# Designing a nanobody against a Methanosphaera DUF5655 protein

Our target was the DUF5655 domain-containing protein from Methanosphaera.

Target sequence: MTYGDKSIVEIIGDDEYPLCEMFNKLISRIDSKTSNVVKQINDDEIIYSNRNMEFAKIIPEEDHVKVIVEVPYDRIIDLSGRCSVEKFAGYNETDLVSFNITNQMDMQYAVSMYDQAYTYVKRLKL

Starting nanobody: EVQLVESGGGLVQAGGSLRLSCVASGITLENVVLAWYRQPPGNERDWVATIASDRTSYADSVKGRFTVSRDNAKNTLYLQMNSLEPEDTATYYCWDFDASIWGQGTLVTVSS

This is the structural model for those sequences.
């Protein structure tokens, strides 16, 4: 699943990962934007949650960095149209919206989708 | 309280060298994923290098010229910068990937 079946920690320091620079930049960009978000670094994915509700995941794969956000797709703006949507598969019956980024020009799209999912989750009543 | 403090910046002529330090307090840097970023005047922060365990990765623009390292006994991250160019002028920040925290930065100015 991940690049070379390596852990997140192994990949972020791996000069041979073709997308290493993009992966490093994406994570730092996302980390700089949020308060009240918990980041969990598992072996094969990075998970972002607010008040114990997961809303985003990042997975460094062979040919792309996969991003998964949990948001009702009808409630977001997706200008690229390249998402795969799994209805009601997310936490609290959100949709799982997944897409792949392959270059640094895609970074703003990923940040936008992250921001929209975060905006949705932080406004939920518990 | 967790803090990262960068130092070692200054004015240097093109072709010169500097070593930057990032000292942590309130957190142990051993086994932590750490990175250097830089922000050129008027631009966004840009990735420079990451150290994770014994692994290191570098932006293409600095490969062969910059070396990231860690001294666990001193709880300090280093960036050795050689063959400096005017394009390396920036405020340099250390970043703790695990804790999602930034230092306050140290300015490096490379004159032609």
């Amino acid at each position: 699943m991940t690049y070379g079946d390596k852990s997140i920690v192994e990949i972020i320091g791996d000069d041979e990962y073709p997308l290493c620079e993009m992966f490093n930049k994406l994570i730092s960009r996302i980390d700089s934007k949020t308060s009240n978000v918990v980041k969990q670094i598992n072996d094969d994915e990075i998970i972002y949650s607010n008040r114990n509700m997961e809303f985003a995941k990042i997975i460094p794969e062979e040919d792309h960095v996969k991003v998964i956000v949990e948001v009702p797709y009808d409630r977001i703006i997706d200008l690229s149209g390249r998402c795969s949507v799994e209805k009601f598969a997310g936490y609290n019956e959100t949709d799982l919206v997944s897409f792949n980024i392959t270059n640094q020009m895609d970074m703003q799209y990923a940040v936008s989708m992250y921001d929209q999912a975060y905006t949705y989750v932080k406004r939920l009543k518990l | 309280e967790v803090q990262l403090v960068e130092s070692g910046g200054g004015l240097v002529q093109a072709g010169g060298s500097l070593r930057l330090s990032c000292v942590a307090s309130g957190i142990t840097l051993e086994n932590v994923v750490l990175a250097w970023y830089r922000q050129p005047p008027g631009n966004e922060r840009d990735w420079v290098a990451t150290i994770a365990s014994d692994r290191t990765s570098y932006a293409d623009s600095v490969k062969g010229r910059f070396t990231v390292s860690r001294d666990n006994a001193k709880n300090t991250l280093y960036l050795q910068m050689n063959s400096l160019e005017p394009e390396d002028t920036a405020t340099y920040y250390c970043w703790d990937f695990d804790a999602s925290i930034w230092g306050q930065g140290t300015l490096v100015t490379v004159s032609s």

Every structure and binding effect here was computed by a model, and none was measured.

## CDR2 and CDR3 against the target's helices and strands

We began in CDR2 with T50S (numbering sequentially along each chain), and predicted affinity decreased sharply. Like threonine, serine lay against target I12 and hydrogen-bonded to N24, although binder W95 lost its contact with target I27. Threonine's extra methyl group may have steadied the fit, but the local contacts did not explain so large a drop.

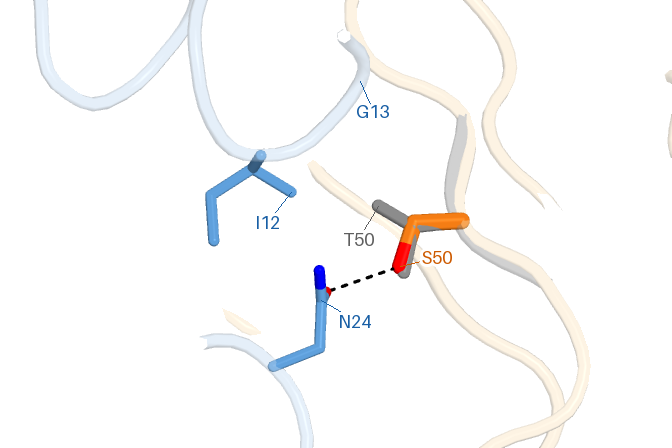
T50S beside target I12, G13 and N24, with the old side chain gray, the new one orange and target residues blue. Throughout, dashed lines are the polar contacts of just the one model drawn; the text counts only contacts that most of the models share.

Next came T56G/S57E/F97G/S100A, spanning CDR2 and CDR3, and predicted binding was greatly reduced. This candidate could not be placed reliably on the target. Originally, binder F97 had nestled among target I8, I12, I27, I41 and I46, while S100 hydrogen-bonded to target D31 and K39. Removing those groups was plausibly costly, though no mutation could be singled out.

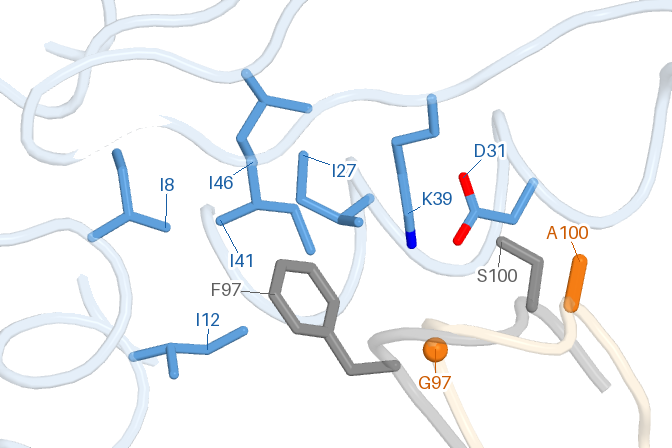
F97G/S100A laid onto the earlier pose, with the target's isoleucines, D31 and K39.

With Y58Q in CDR2, predicted binding was essentially unchanged. Both residues hydrogen-bonded to target D15 through their backbone, which probably explained why the side chain mattered little. We kept tyrosine.

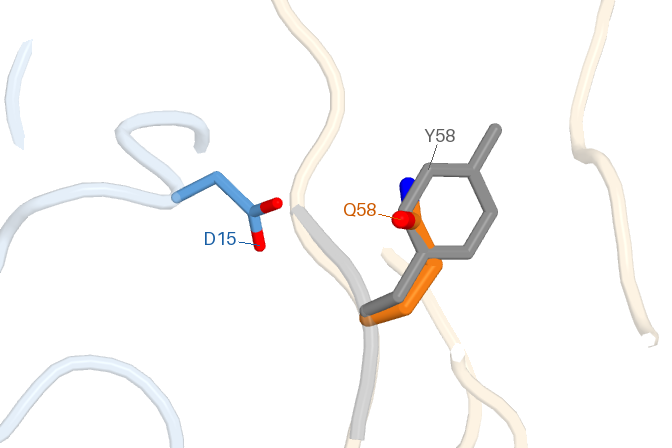
Y58Q beside target D15.

F97L in CDR3 also left predicted affinity about where it was. Leucine preserved the backbone hydrogen bond to target K39, but among the isoleucines it engaged only I41. A smaller hydrophobic residue was apparently tolerable here, and the starting sequence remained the best design so far.

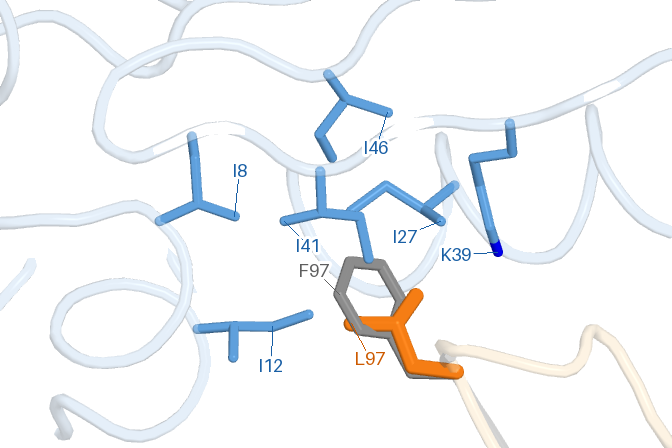
F97L among target I8, I12, I27, K39, I41 and I46.

## Around target V9 and the G13–D15 stretch

V33A/D98F paired a CDR1 mutation with one in CDR3, and predicted affinity increased. Binder V33 had rested on target V9, whereas alanine only grazed I12. Meanwhile, the aspartate at 98, which had scarcely reached target K39 and I41, became a ring lying against V9 and I41. Trading a charge for a nonpolar surface likely suited this patch, although neither mutation was tested alone. We carried both forward.

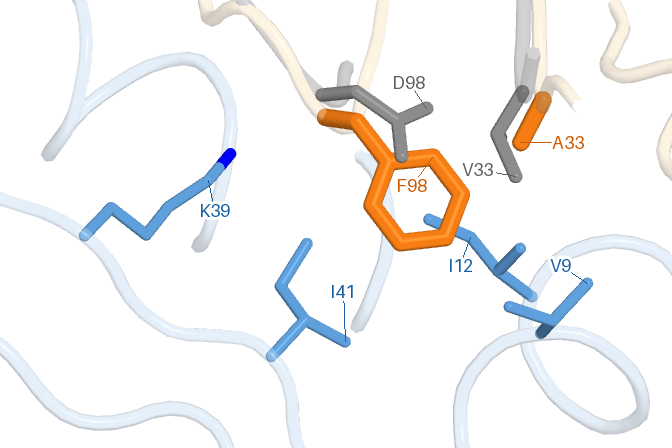
V33A/D98F with target V9, I12, K39 and I41.

On that background, S53E/S57D/W95Y/F97I greatly reduced predicted binding, and no dependable pose emerged. It put acidic side chains in CDR2, which had faced target E10 and D15. It also replaced binder W95, previously against target S28 and D31, and the F97 ring. Either repulsion or lost packing could have contributed.

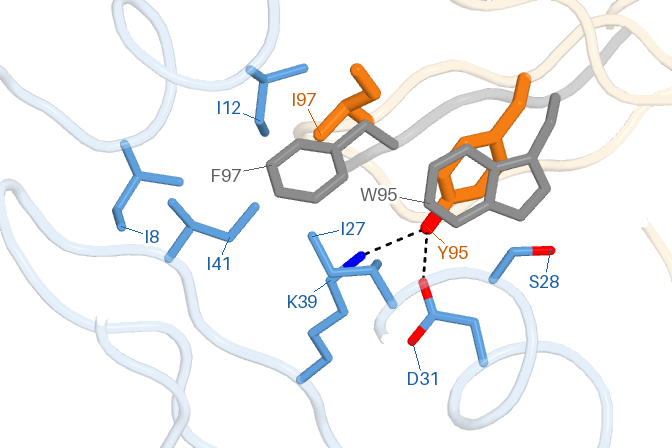
W95Y/F97I with target residues including I12, I27, S28 and D31.

For S57W/S100K, predicted affinity decreased steeply, again without a trustworthy pose. Binder S57 had sat close against target G13 and D15 and hydrogen-bonded to the I12 backbone, so tryptophan may have lacked room. Lysine at 100 removed the hydroxyl that could bond to target D31 and K39, and may have repelled the latter.

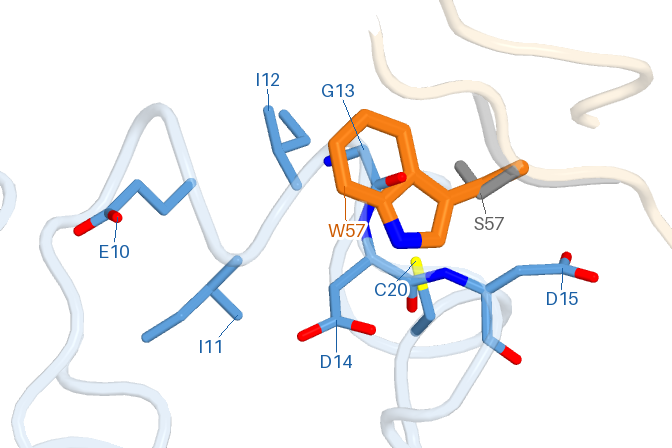
S57W laid onto the earlier pose, beside target E10 through D15 and C20.

What about S57G alone? Predicted binding was about the same. Glycine exchanged serine's contacts for a backbone-to-backbone hydrogen bond with target G13, while binder W47 reached target C20 and T50 reached G13. Those adjustments may have compensated, and serine stayed.

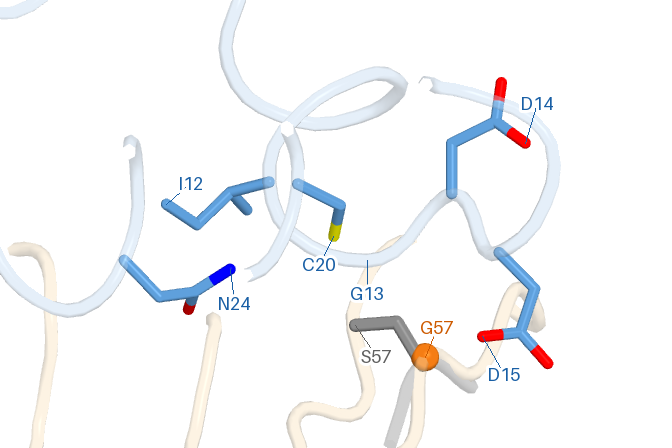
S57G with target I12 through D15, C20 and N24.

With S53L, also in CDR2, predicted binding was improved. Serine had only brushed target V9, whereas leucine settled against it, a natural pairing of aliphatic side chains. A salt bridge also appeared between framework E44 and target R29. S53L joined V33A/D98F in the best design so far.

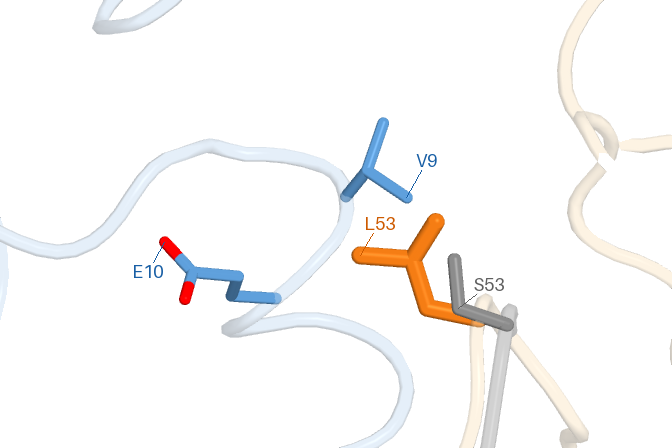
S53L beside target V9 and E10.

The candidate A52I/T56L/S57P/F98A brought a large decrease in predicted affinity. Binder I52 still met target V9, but L56 lost the backbone hydrogen bond to target G13, and P57 lost serine's bond to I12. Alanine at 98 gave up the ring's packing, L53 left target V9, and the salt bridge from binder R55 to target E10 disappeared. The damage seemed spread across both loops.

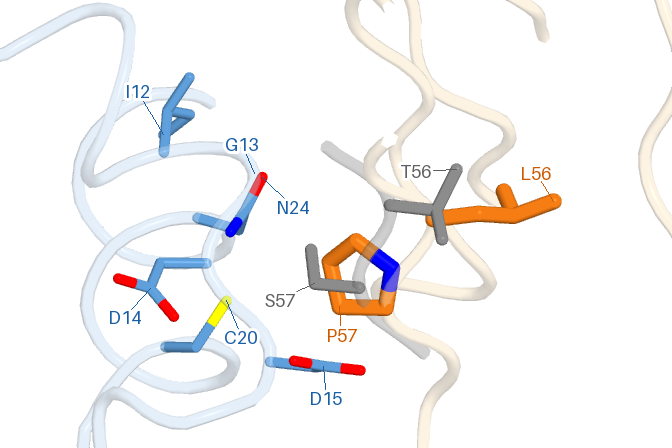
T56L/S57P with target I12 through D15, C20 and N24.

## CDR1 and the neighboring loops

We then tried T28S/L29V in CDR1, and predicted binding was effectively unchanged. Neither position made lasting contact with the target before or after, consistent with such modest trimming having little effect. The pair was not kept.

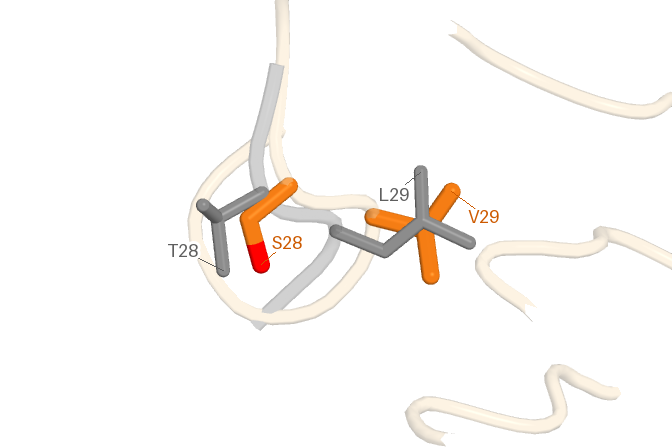
T28S/L29V, with no target residue near enough to draw.

After S57H/F97L, predicted affinity decreased markedly. Histidine hydrogen-bonded to target D15 and reached C20, but gave up the bond to the I12 backbone. Among the target's isoleucines, leucine retained only I12, and framework Y37 lost its hydrogen bonds to target N24 and S28. Since F97L had been tolerated alone, suspicion fell on histidine or the combination, though the background had also changed.

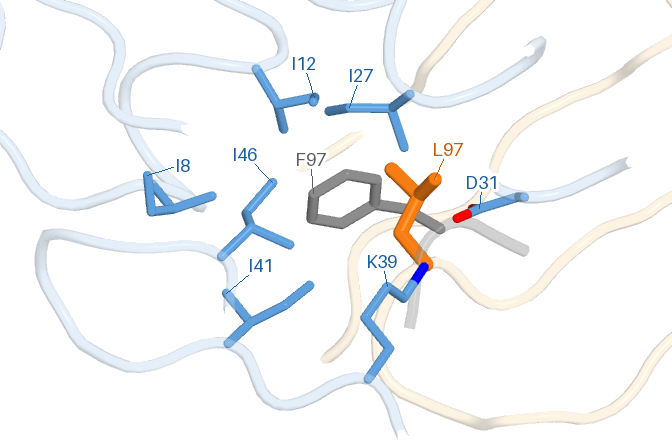
F97L with the target's isoleucines, D31 and K39.

N31T made no appreciable difference to predicted binding. Neither asparagine nor threonine at this CDR1 position engaged the target consistently, and the best design so far stood.

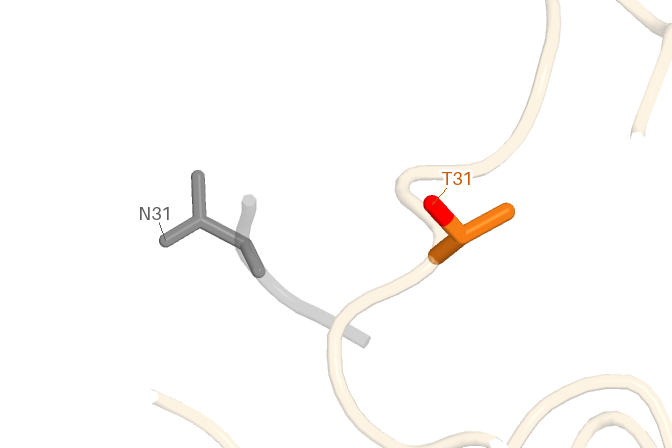
N31T, with the old binder laid onto the new pose and no target residue within drawing range.

With R55K/S57R in CDR2, predicted binding was severely reduced. Binder R55 had lain along target E10 and G13, forming salt bridges with E10 and D14. Lysine lost all of that, yet stayed near the like charge of target K6. Arginine at 57 found the backbone of target D15 and Y17, but binder T56 lost its bond to target G13. Keeping a positive charge at 55 was evidently not enough in this pair.

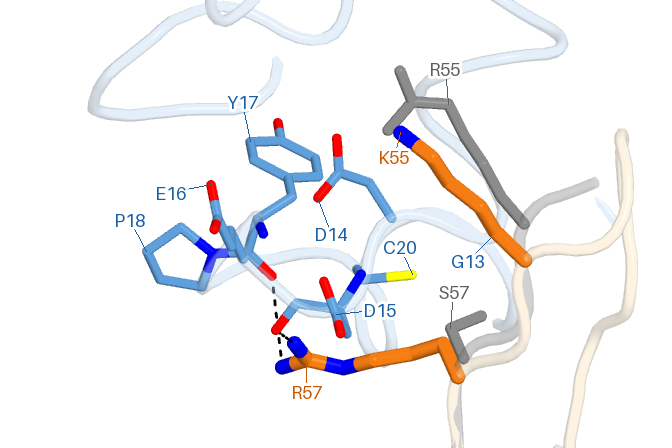
R55K/S57R beside target G13 through P18 and C20.

In CDR3, F97Y/S100A decreased predicted affinity. Tyrosine gained a hydrogen bond to target N24 but lost I8 and I46, while alanine could not reproduce serine's bonds to target D31 and K39. Framework Y37 lost its hydrogen bonds too. The new polar contact apparently did not repay these losses, though we could not divide the cost between the mutations.

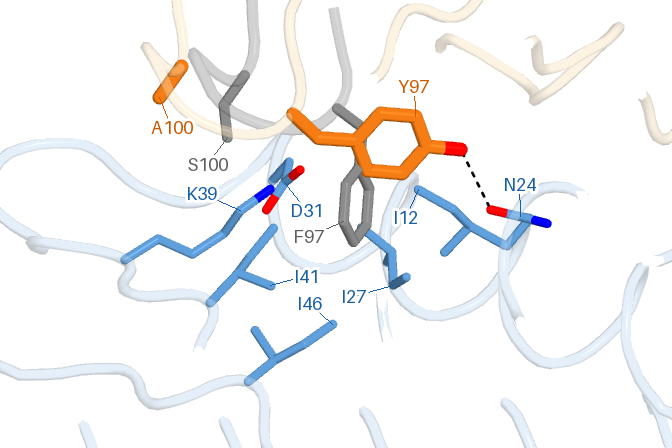
F97Y/S100A with target residues including I12, N24, D31 and K39.

Then came L29V/N31T/V32S/A99N, across CDR1 and CDR3, and predicted affinity increased. None of these binder positions held a stable target contact before or after. Elsewhere, binder L53 gained target E10 and A52 lost V9, so the contacts offered no clear explanation. L29V and N31T had appeared in neutral candidates, hinting at V32S, A99N or a joint effect on loop shape. We kept all four.

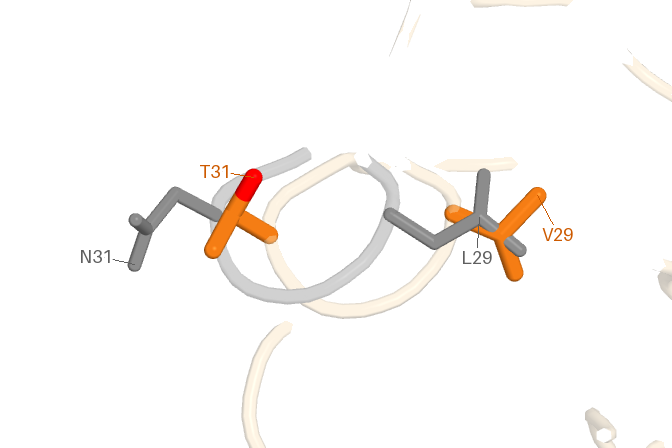
L29V/N31T, with no target residue close enough to show.

## CDR2 beside target N24

We tested T50S on this updated design, and predicted binding was reduced. Serine again kept the contacts with target I12 and N24. This time framework W47 lost its hydrogen bond to N24, even as binder A52 gained packing against target V9 and I12. Both tests suggested that threonine's branched side chain supported the surrounding interface, and it stayed.

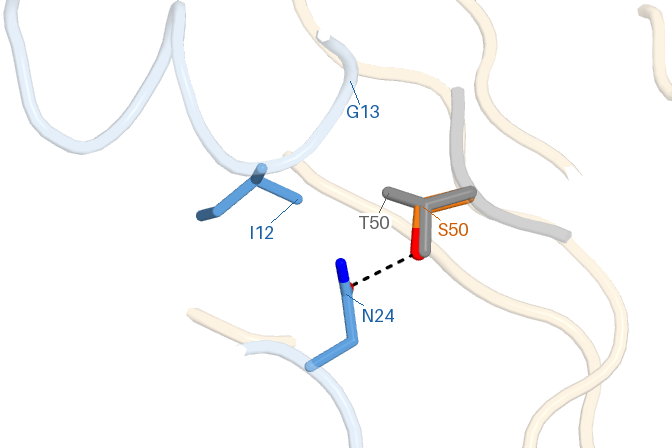
T50S beside target I12, G13 and N24.

## The interface as a whole

The best design overall carried L29V/N31T/V32S/V33A/S53L/D98F/A99N. Its predicted binding was greatly improved over the start, and its interface was modelled with confidence.

Final sequence: EVQLVESGGGLVQAGGSLRLSCVASGITVETSALAWYRQPPGNERDWVATIALDRTSYADSVKGRFTVSRDNAKNTLYLQMNSLEPEDTATYYCWDFFNSIWGQGTLVTVSS

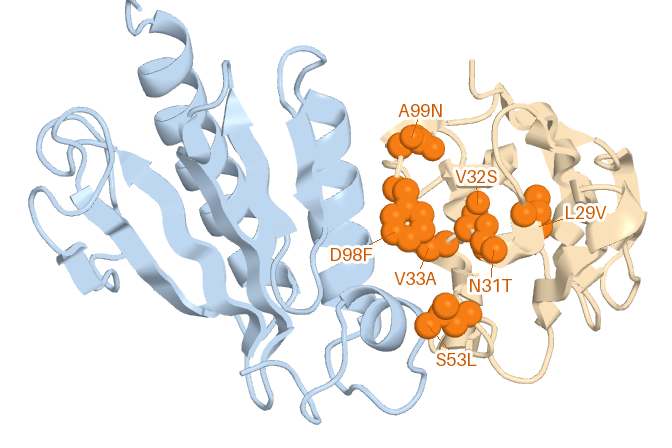
The final complex, with the target pale blue, the binder pale orange and side chains that differ from the start as orange spheres.

So what did this target want? The predictions favored hydrophobic cover for its aliphatic surface: binder F97 among the isoleucines, L53 against target V9, and F98, introduced alongside A33, against V9 and I41. They also preferred threonine to serine at binder position 50.

Around that core, the favored design retained R55 for target E10 and D14, S100 for target D31 and K39, and backbone hydrogen bonds from binder positions 56 and 58. Binder Y37, W47, W95 and W102 lined the target helix from E21 to S32 with aromatic side chains.

At binder position 57, the predictions favored something small, serine or glycine. Every candidate with a larger residue or proline there fared much worse, though each carried other mutations. With the same caveat, they argued against replacing R55 or S100, or stripping positions 97 and 98 down to glycine or alanine.